Substitutions in a minibinder against an adenine-specific DNA methyltransferase

The target is a site-specific DNA-methyltransferase (adenine-specific).

Target sequence: MNMLFHDATGAVIKKGDTIREPKHTKGGVLETFDVVLANPPFSIKNWGMDEAKADDYGRFVYGIPPKSYGDLAFVEHMIASLNSKGRMATVLPHGVLFRGSSEGKIRTAILKDDLIEAVIGLPQNIFYGTGIPAAILVINKDKSEDRKGKVLFIYASQGFVKDGNKNKLRDEDIEKIVSTFDAFESVEKYAEVVSLEDIENNDYNLNISRYVDTTEEEEEVDIDKVIGEIRDINVRLSENEDKLNGFLRELGFGEI

Starting binder sequence: QDLPDLTPEEEKEAFALFRFLAKLAAPRDGLSDEEAGAKPNVLLMVPPPSSDGNPYMKSWPNQ

Predicted starting complex, target first:
């Protein structure tokens, strides 16, 4: 959908230090939007904690994130940037879903406002520059009646293919996530619709494995498979050694 | 433009990611007649420029 990037009346792209000095303000008041989409930097340490404690824009109403993990500061900023019917989707590192202390308090407060519509676990190793597991957080201030008081958890961590030294989401992997979200229904070993009462009974933890049963009968190590992998590695090693020795001979290390 | 300085490949991947996120957040259908002519106001939040790392997904289709 190219509309998000090319919507001349609605698309606002601002460059700057989002927490310390938000750029989407008018008359000293934060502008609000129908949709906020984000891929913030993961786990920034010097994210502006002191400025957040003295915030003039009313953004950090759910609490102040720890100095070492500013991820939820971006979430609170995004929520404050939503109008009364606003929706958002953002990529986050997986740890914000379950870490305790101040992050746990912020997460709990957001959950109690019934803002979280879905939590989607993504495959590892799909981002440049990081191997940190990621998730998507979907927030909606205007949930439909059938979604109020509920959160959809999607375990999409296995929906990928290898692409060199990284993992890749195929179009069908993306479409499965989107169609599951649109249906808002539990899917065996993939997705679970969970009430806020059940989330409360789980200490407001948003770790997807608490709600989606992903137990596999073959969690045990397949010894024959591992042996085969070791054999394949040894073959590749031997082939590389043969290539190296061939190059040494060609380059005249036959002198040696 | 107000976007970070990105290579063309990085811009393609950024568009693909935000297209995916939009499917999870943007309204689809069922607007009232009053709302049918309105376009949503959208805020895109991108990371600052990176010297080495690109936080965008490699997994998005090259379409």
């Amino acid at each position: 959908m190219n509309m998000l990037f090319h919507d001349a009346t609605g698309a606002v792209i601002k460059k700057g230090d989002t927490i310390r000095e938000p750029k989407h303000t008018k008359g000293g008041v934060l502008e609000t939007f129908d949709v906020v989409l984000a891929n913030p930097p993961f786990s920034i340490k010097n994210w502006g904690m002191d400025e957040a404690k003295a915030d003039d824009y009313g953004r950090f109403v759910y609490g102040i994130p720890p100095k070492s993990y500013g991820d939820l500061a971006f979430v609170e900023h995004m929520i404050a940037s939503l109008n009364s019917k606003g929706r958002m989707a953002t990529v986050l590192p997986h740890g914000v879903l379950f870490r305790g202390s101040s992050e746990g308090k912020i997460r709990t407060a957001i959950l109690k406002d019934d803002l979280i519509e879905a939590v989607i676990g993504l495959p590892q190793n799909i981002f440049y520059g990081t191997g940190i597991p990621a998730a998507i957080l979907v927030i909606n201030k205007d949930k439909s009646e059938d979604r109020k008081g509920k959160v959809l958890f999607i375990y999409a961590s296995q929906g990928f293919v290898k692409d060199g030294n990284k993992n890749k989401l195929r179009d069908e992997d993306i479409e499965k996530i989107v169609s599951t979200f649109d249906a808002f229904e539990s899917v065996e070993k993939y997705a679970e619709v969970v009430s806020l009462e059940d989330i409360e009974n789980n200490d407001y933890n948003l770790n997807i494995s608490r709600y989606v049963d992903t137990t596999e009968e073959e969690e045990e190590v397949d010894i024959d498979k591992v042996i085969g992998e070791i054999r394949d590695i040894n073959v590749r090693l031997s082939e590389n050694e043969d290539k190296l020795n061939g190059f040494l001979r060609e380059l005249g290390f036959g002198e040696i | 433009q107000d976007l970070p300085d990105l290579t063309p490949e990085e811009e393609k991947e950024a568009f693909a990611l935000f297209r995916f996120l939009a499917k999870l957040a943007a309204p689809r259908d069922g607007l009232s007649d009053e709302e049918a002519g309105a376009k949503p106001n959208v805020l895109l939040m991108v990371p600052p420029p990176s010297s080495d790392g690109n936080p965008y997904m490699k997994s998005w289709p090259n379409q």

All structures and changes in binding described here are predictions, not measurements.

Under D2E, the predicted affinity of the binder hardly moves. Binder D2, in the N-terminal loop, only grazes target I13, and the longer glutamate finds no lasting partner. The position appears to contribute little with either acid, and the starting design remains the parent sequence.

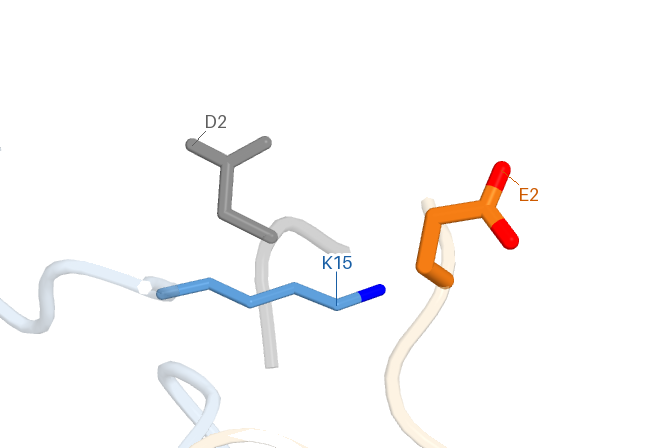
D2E near target K15, with the old binder laid onto the new pose; in close-ups the old side chain is gray, the new one orange and target residues blue. Only one of the repeated predictions is pictured each time, with dashes for its possible hydrogen bonds; the text counts only contacts that most of the models share.

F18I+R28K is probably a neutral change in predicted binding and is not kept. In the binder's first helix, F18 lies against target L37 and A38, whereas the smaller isoleucine only just reaches L37. In the following loop, lysine preserves the salt bridge of binder R28 to target D182, suggesting that either positive side chain serves. The pose also shifts.

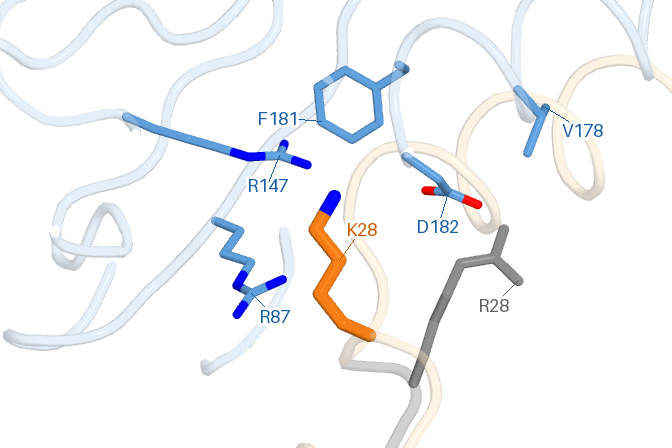
R28K with target R87, R147, V178, F181 and D182.

On this prediction, L3I+A22K would make binding little different, so the parent sequence stands. Binder loop position 3 loses its contact with target I13, while helix position 22 trades target L4 for L37. Binder L43, L44 and M45 pick up contacts near the target's N terminus, which may offset the losses.

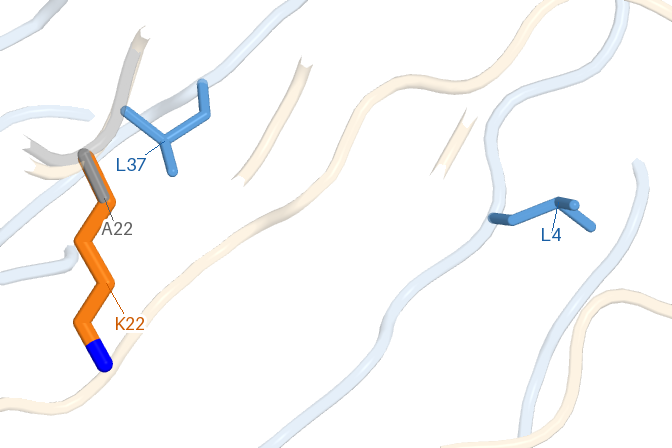
A22K with target L4 and L37.

The affinity of the P40N+K58Q mutant is estimated to be close to that of the parent sequence, which is retained. Unlike proline, asparagine has backbone and side-chain hydrogen-bond donors, and at binder loop position 40 it bonds to the backbone of target T32 and D34. However, the pose shifts, binder N41 leaves target F33, and position 58 in the binder's second strand gives up most of its contact with target Y128 and K166. Gains and losses plausibly cancel.

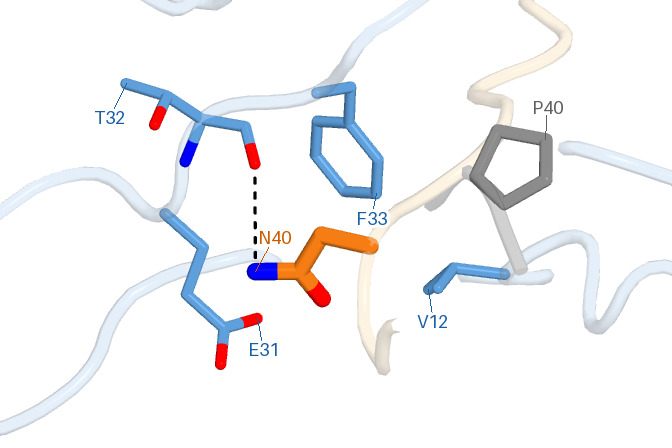
P40N with target V12, E31, T32 and F33, the old binder laid onto the new pose.

Modelling N54R+P61V suggests far better binding to the target, and this mutant becomes the parent sequence. Both original residues only skim the target. In a shifted pose, binder loop residue R54 forms a salt bridge with target D17 and rests on N46, although it also approaches the like charge of target R20. In the second strand, binder V61 pairs its backbone with target V12 and lies against H24 and F33. Replacing proline frees a backbone amide, and valine suits a strand, which may favor this pairing. Neither substitution is tested alone, so the gain belongs to the pair.

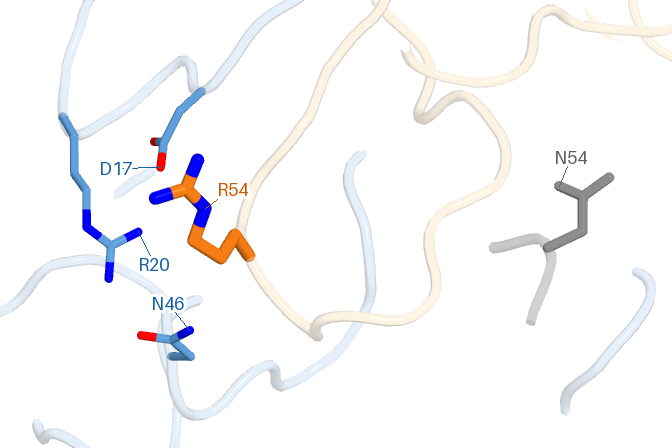
N54R with target D17, R20 and N46, the old binder laid onto the new pose.

For G37F+L44M, computed binding is steady, and neither substitution is carried forward from this mutant. Position 37, in the binder's second helix, makes no stable target contact here as either glycine or phenylalanine. In the first strand, binder M44 keeps the leucine's contact with target L37 but not with F5.

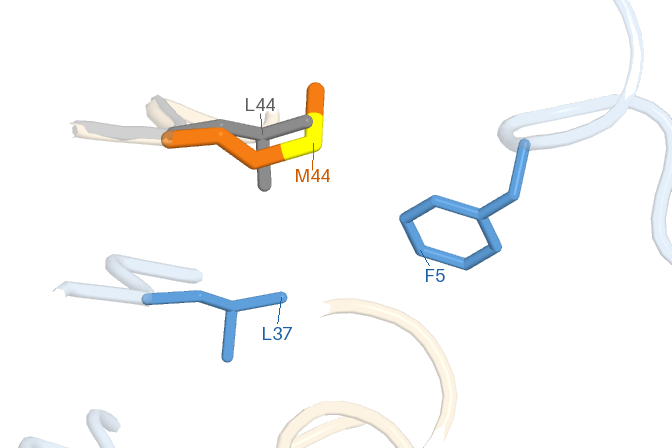
L44M with target F5 and L37.

Under L3E+K58Q, predicted affinity moves sharply downward, and the mutant is dropped. Binder E3 keeps a backbone hydrogen bond to target K15 but loses the leucine's packing against it, while binder Q58 still touches target I13 and K15. Nearby, binder S59 loses a hydrogen bond to the backbone of target K14. A looser hold on this segment may contribute, but these modest changes do not fully explain so large a fall.

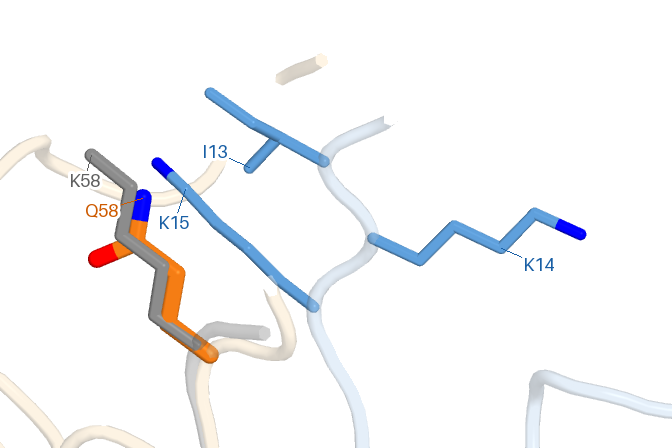
K58Q with target I13, K14 and K15.

L24I+Y56K is predicted to give a much worse binder and is set aside. From the first helix, binder L24 reaches into a hydrophobic pocket formed by target I120, I136, V138, V178 and F181; isoleucine, branched closer to the backbone, meets only V138 and F181. Binder loop residue Y56 covers target G16 and D17, whereas lysine merely brushes G16 and forms no salt bridge with D17. Lost packing at either site could be responsible.

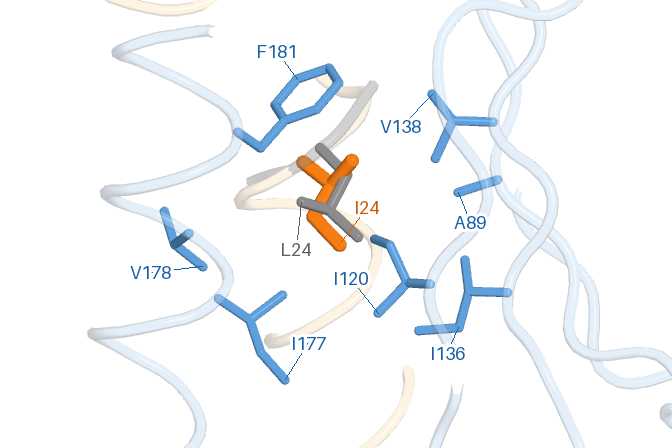
L24I with target A89, I120, I136, V138, I177, V178 and F181.

On this prediction, F18D would make binding far weaker, so F18 stays. Its ring lies against target L37, while the aspartate touches target F5 instead, and binder L21 also loses L37. Since isoleucine is tolerated here in an earlier background, the likely problem is a short, charged side chain among hydrophobic ones, more than the absence of the ring.

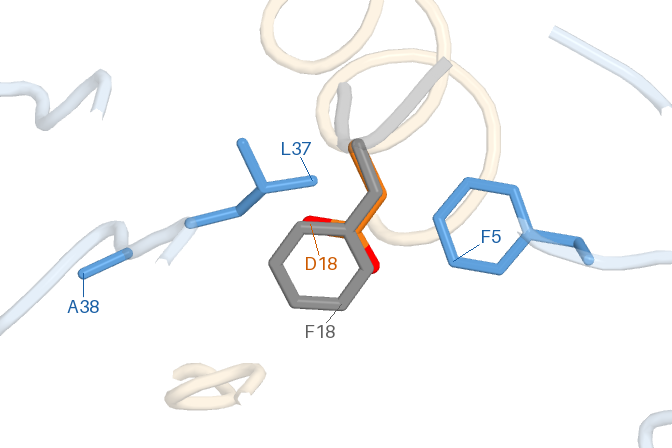
F18D with target F5, L37 and A38.

With P40N alone, estimated affinity is close to that of the parent sequence, and proline is retained. Binder position 40 stays against target D34 and exchanges target L4 for V35. The hydrogen bonds that asparagine makes in the earlier pose do not appear, and neither setting shows a clear preference for it.

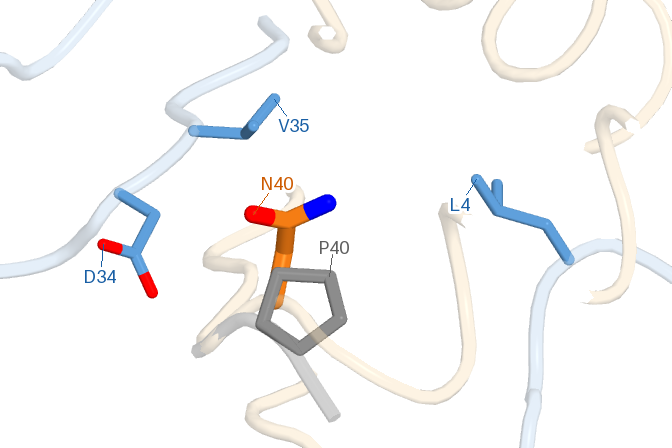
P40N with target L4, D34 and V35.

Modelling F15Y+L43E+V46I suggests much poorer binding, and the parent sequence is unchanged. In the binder's first strand, L43 sits against target H24, F33 and V36. Glutamate preserves the backbone pairing with target V35 and L37, but keeps only F33 as a packing partner and brings charge to a largely nonpolar site. In the first helix, binder Y15 loses the phenylalanine's contact with target F5, while position 46 remains at the fringe of target N39. L43E is a plausible cause, although its effect is not isolated.

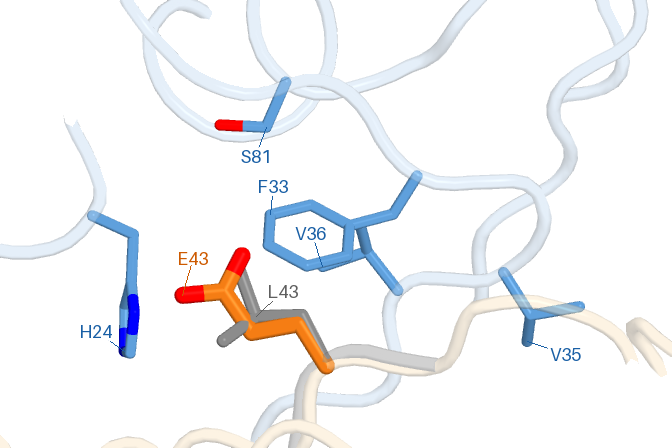
L43E with target H24, F33, V35, V36 and S81.

For A26I+N41K+P48I, predicted binding is higher, and all three loop substitutions enter the parent sequence. Binder A26 scarcely reaches target L4, whereas isoleucine contacts M1, L4 and V35. Binder K41 keeps the backbone hydrogen bonds to target D34 and V35 and adds a salt bridge to E31, despite the nearby positive charge of target K26. Binder I48 turns a glancing contact with target K15 into packing. Each could help, and their shares cannot be separated.

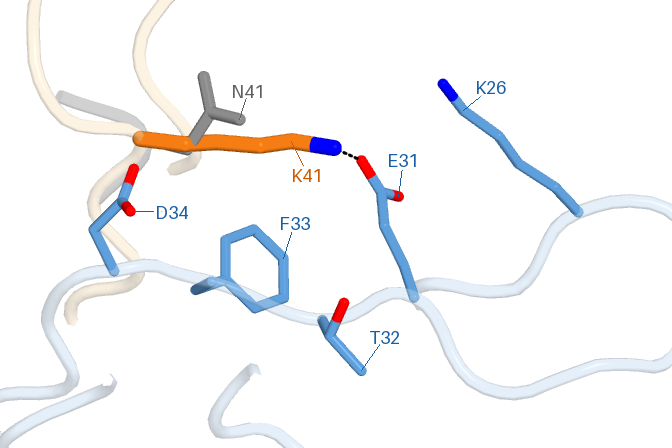
N41K with target K26, E31, T32, F33 and D34.

Under G37F, predicted affinity moves upward, and the substitution is carried forward. Where glycine offers no side chain, the ring now extends from the binder's second helix onto target L4 and F5. Binder F15 moves from target F5 to L4, and binder R19 gains a hydrogen bond to the backbone of that leucine. The same phenylalanine finds no partner in the earlier G37F+L44M mutant, so its value seems to depend on the surrounding binder sequence bringing it together with the target's N-terminal loop.

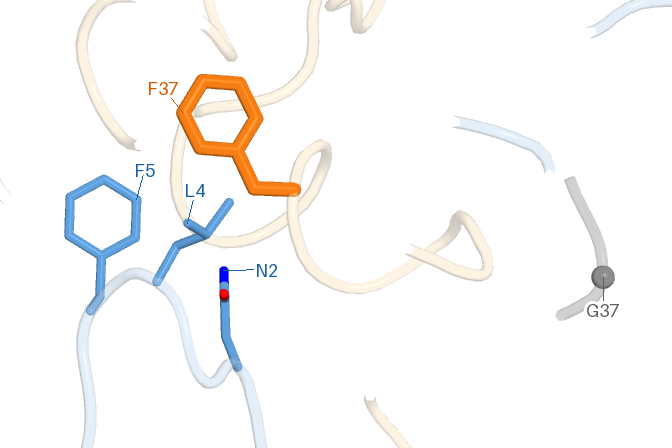
G37F with target N2, L4 and F5, the old binder laid onto the new pose.

L44M is expected to be about neutral for binding and is not adopted. Binder L44 touches target M3, L4 and L37, and methionine touches F5 and L37. Both hydrophobic side chains hold L37, which may explain why they are interchangeable.

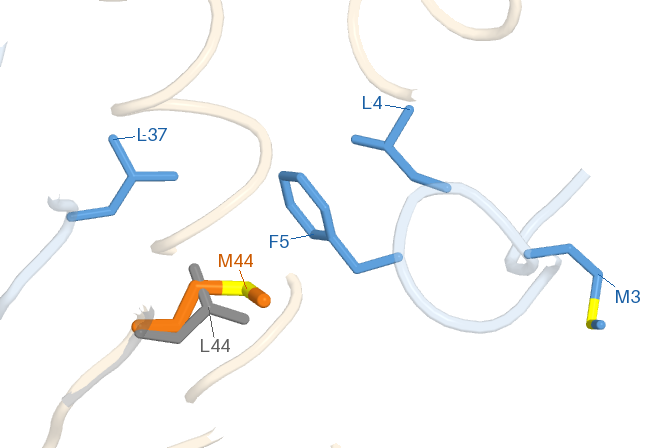
L44M with target M3, L4, F5 and L37.

The affinity of the L24F+L44M mutant is estimated to be near that of the parent sequence, which is kept. Binder F24 occupies the same pocket as leucine, losing target I136 and gaining I177, while binder F20 gives up target I177 and V178. Binder M44 again contacts target L37. The pocket seems to accept a larger ring by redistributing contacts, without a net benefit.

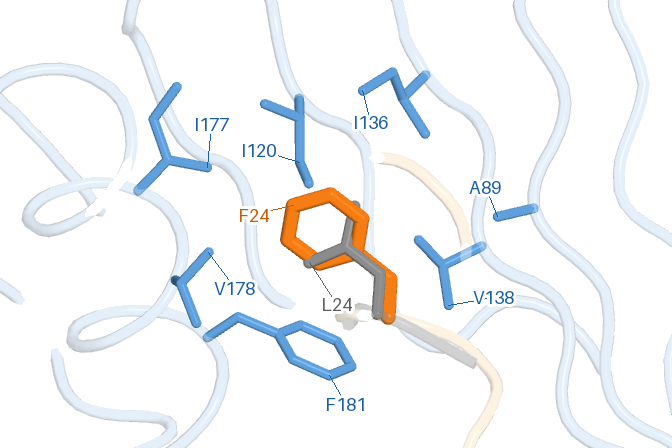
L24F with target A89, I120, I136, V138, I177, V178 and F181.

The best design carries A26I+G37F+N41K+P48I+N54R+P61V and is predicted to bind far better than the starting design, with a confidently modelled interface.

Final binder sequence: QDLPDLTPEEEKEAFALFRFLAKLAIPRDGLSDEEAFAKPKVLLMVPIPSSDGRPYMKSWVNQ

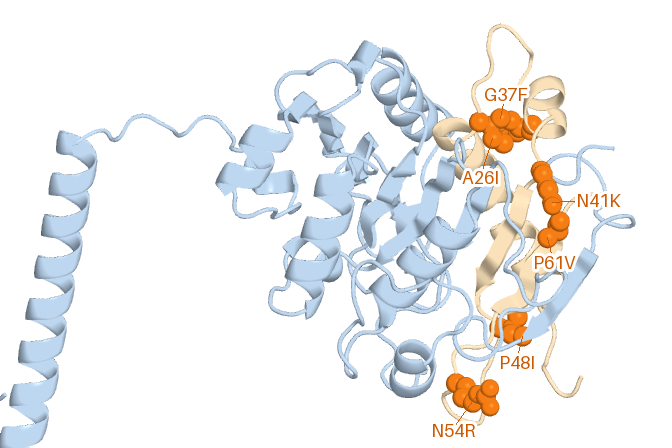
The final complex, with the target pale blue, the binder pale orange and side chains that differ from the start as orange spheres.

The predictions favor a binder that combines a hydrophobic helix face with backbone pairing. On the first helix, binder L17, F18, F20, L21 and L24 cover the nonpolar surface that includes target L37, V91, I136, V178 and F181. Position 18 favors a hydrophobic side chain, and position 24 takes leucine or phenylalanine. Binder positions 41, 43 and 45 pair with the target backbone between D34 and N39, with nonpolar side chains at 43 to 45 and either leucine or methionine at 44. Binder positions 57, 59 and 61 pair with target G16, K14 and V12.

Around this core, the predictions favor binder R54, facing target D17, together with V61; K41, facing target E31, together with I26 and I48; and, in that background, F37 against target L4 and F5. They disfavor aspartate at binder position 18 and, as combinations, L3E+K58Q, L24I+Y56K and F15Y+L43E+V46I. Each of these replaces a hydrophobic or aromatic packing residue with a charged one, which suggests that new charges are best placed at the periphery, within reach of an opposite charge on the target.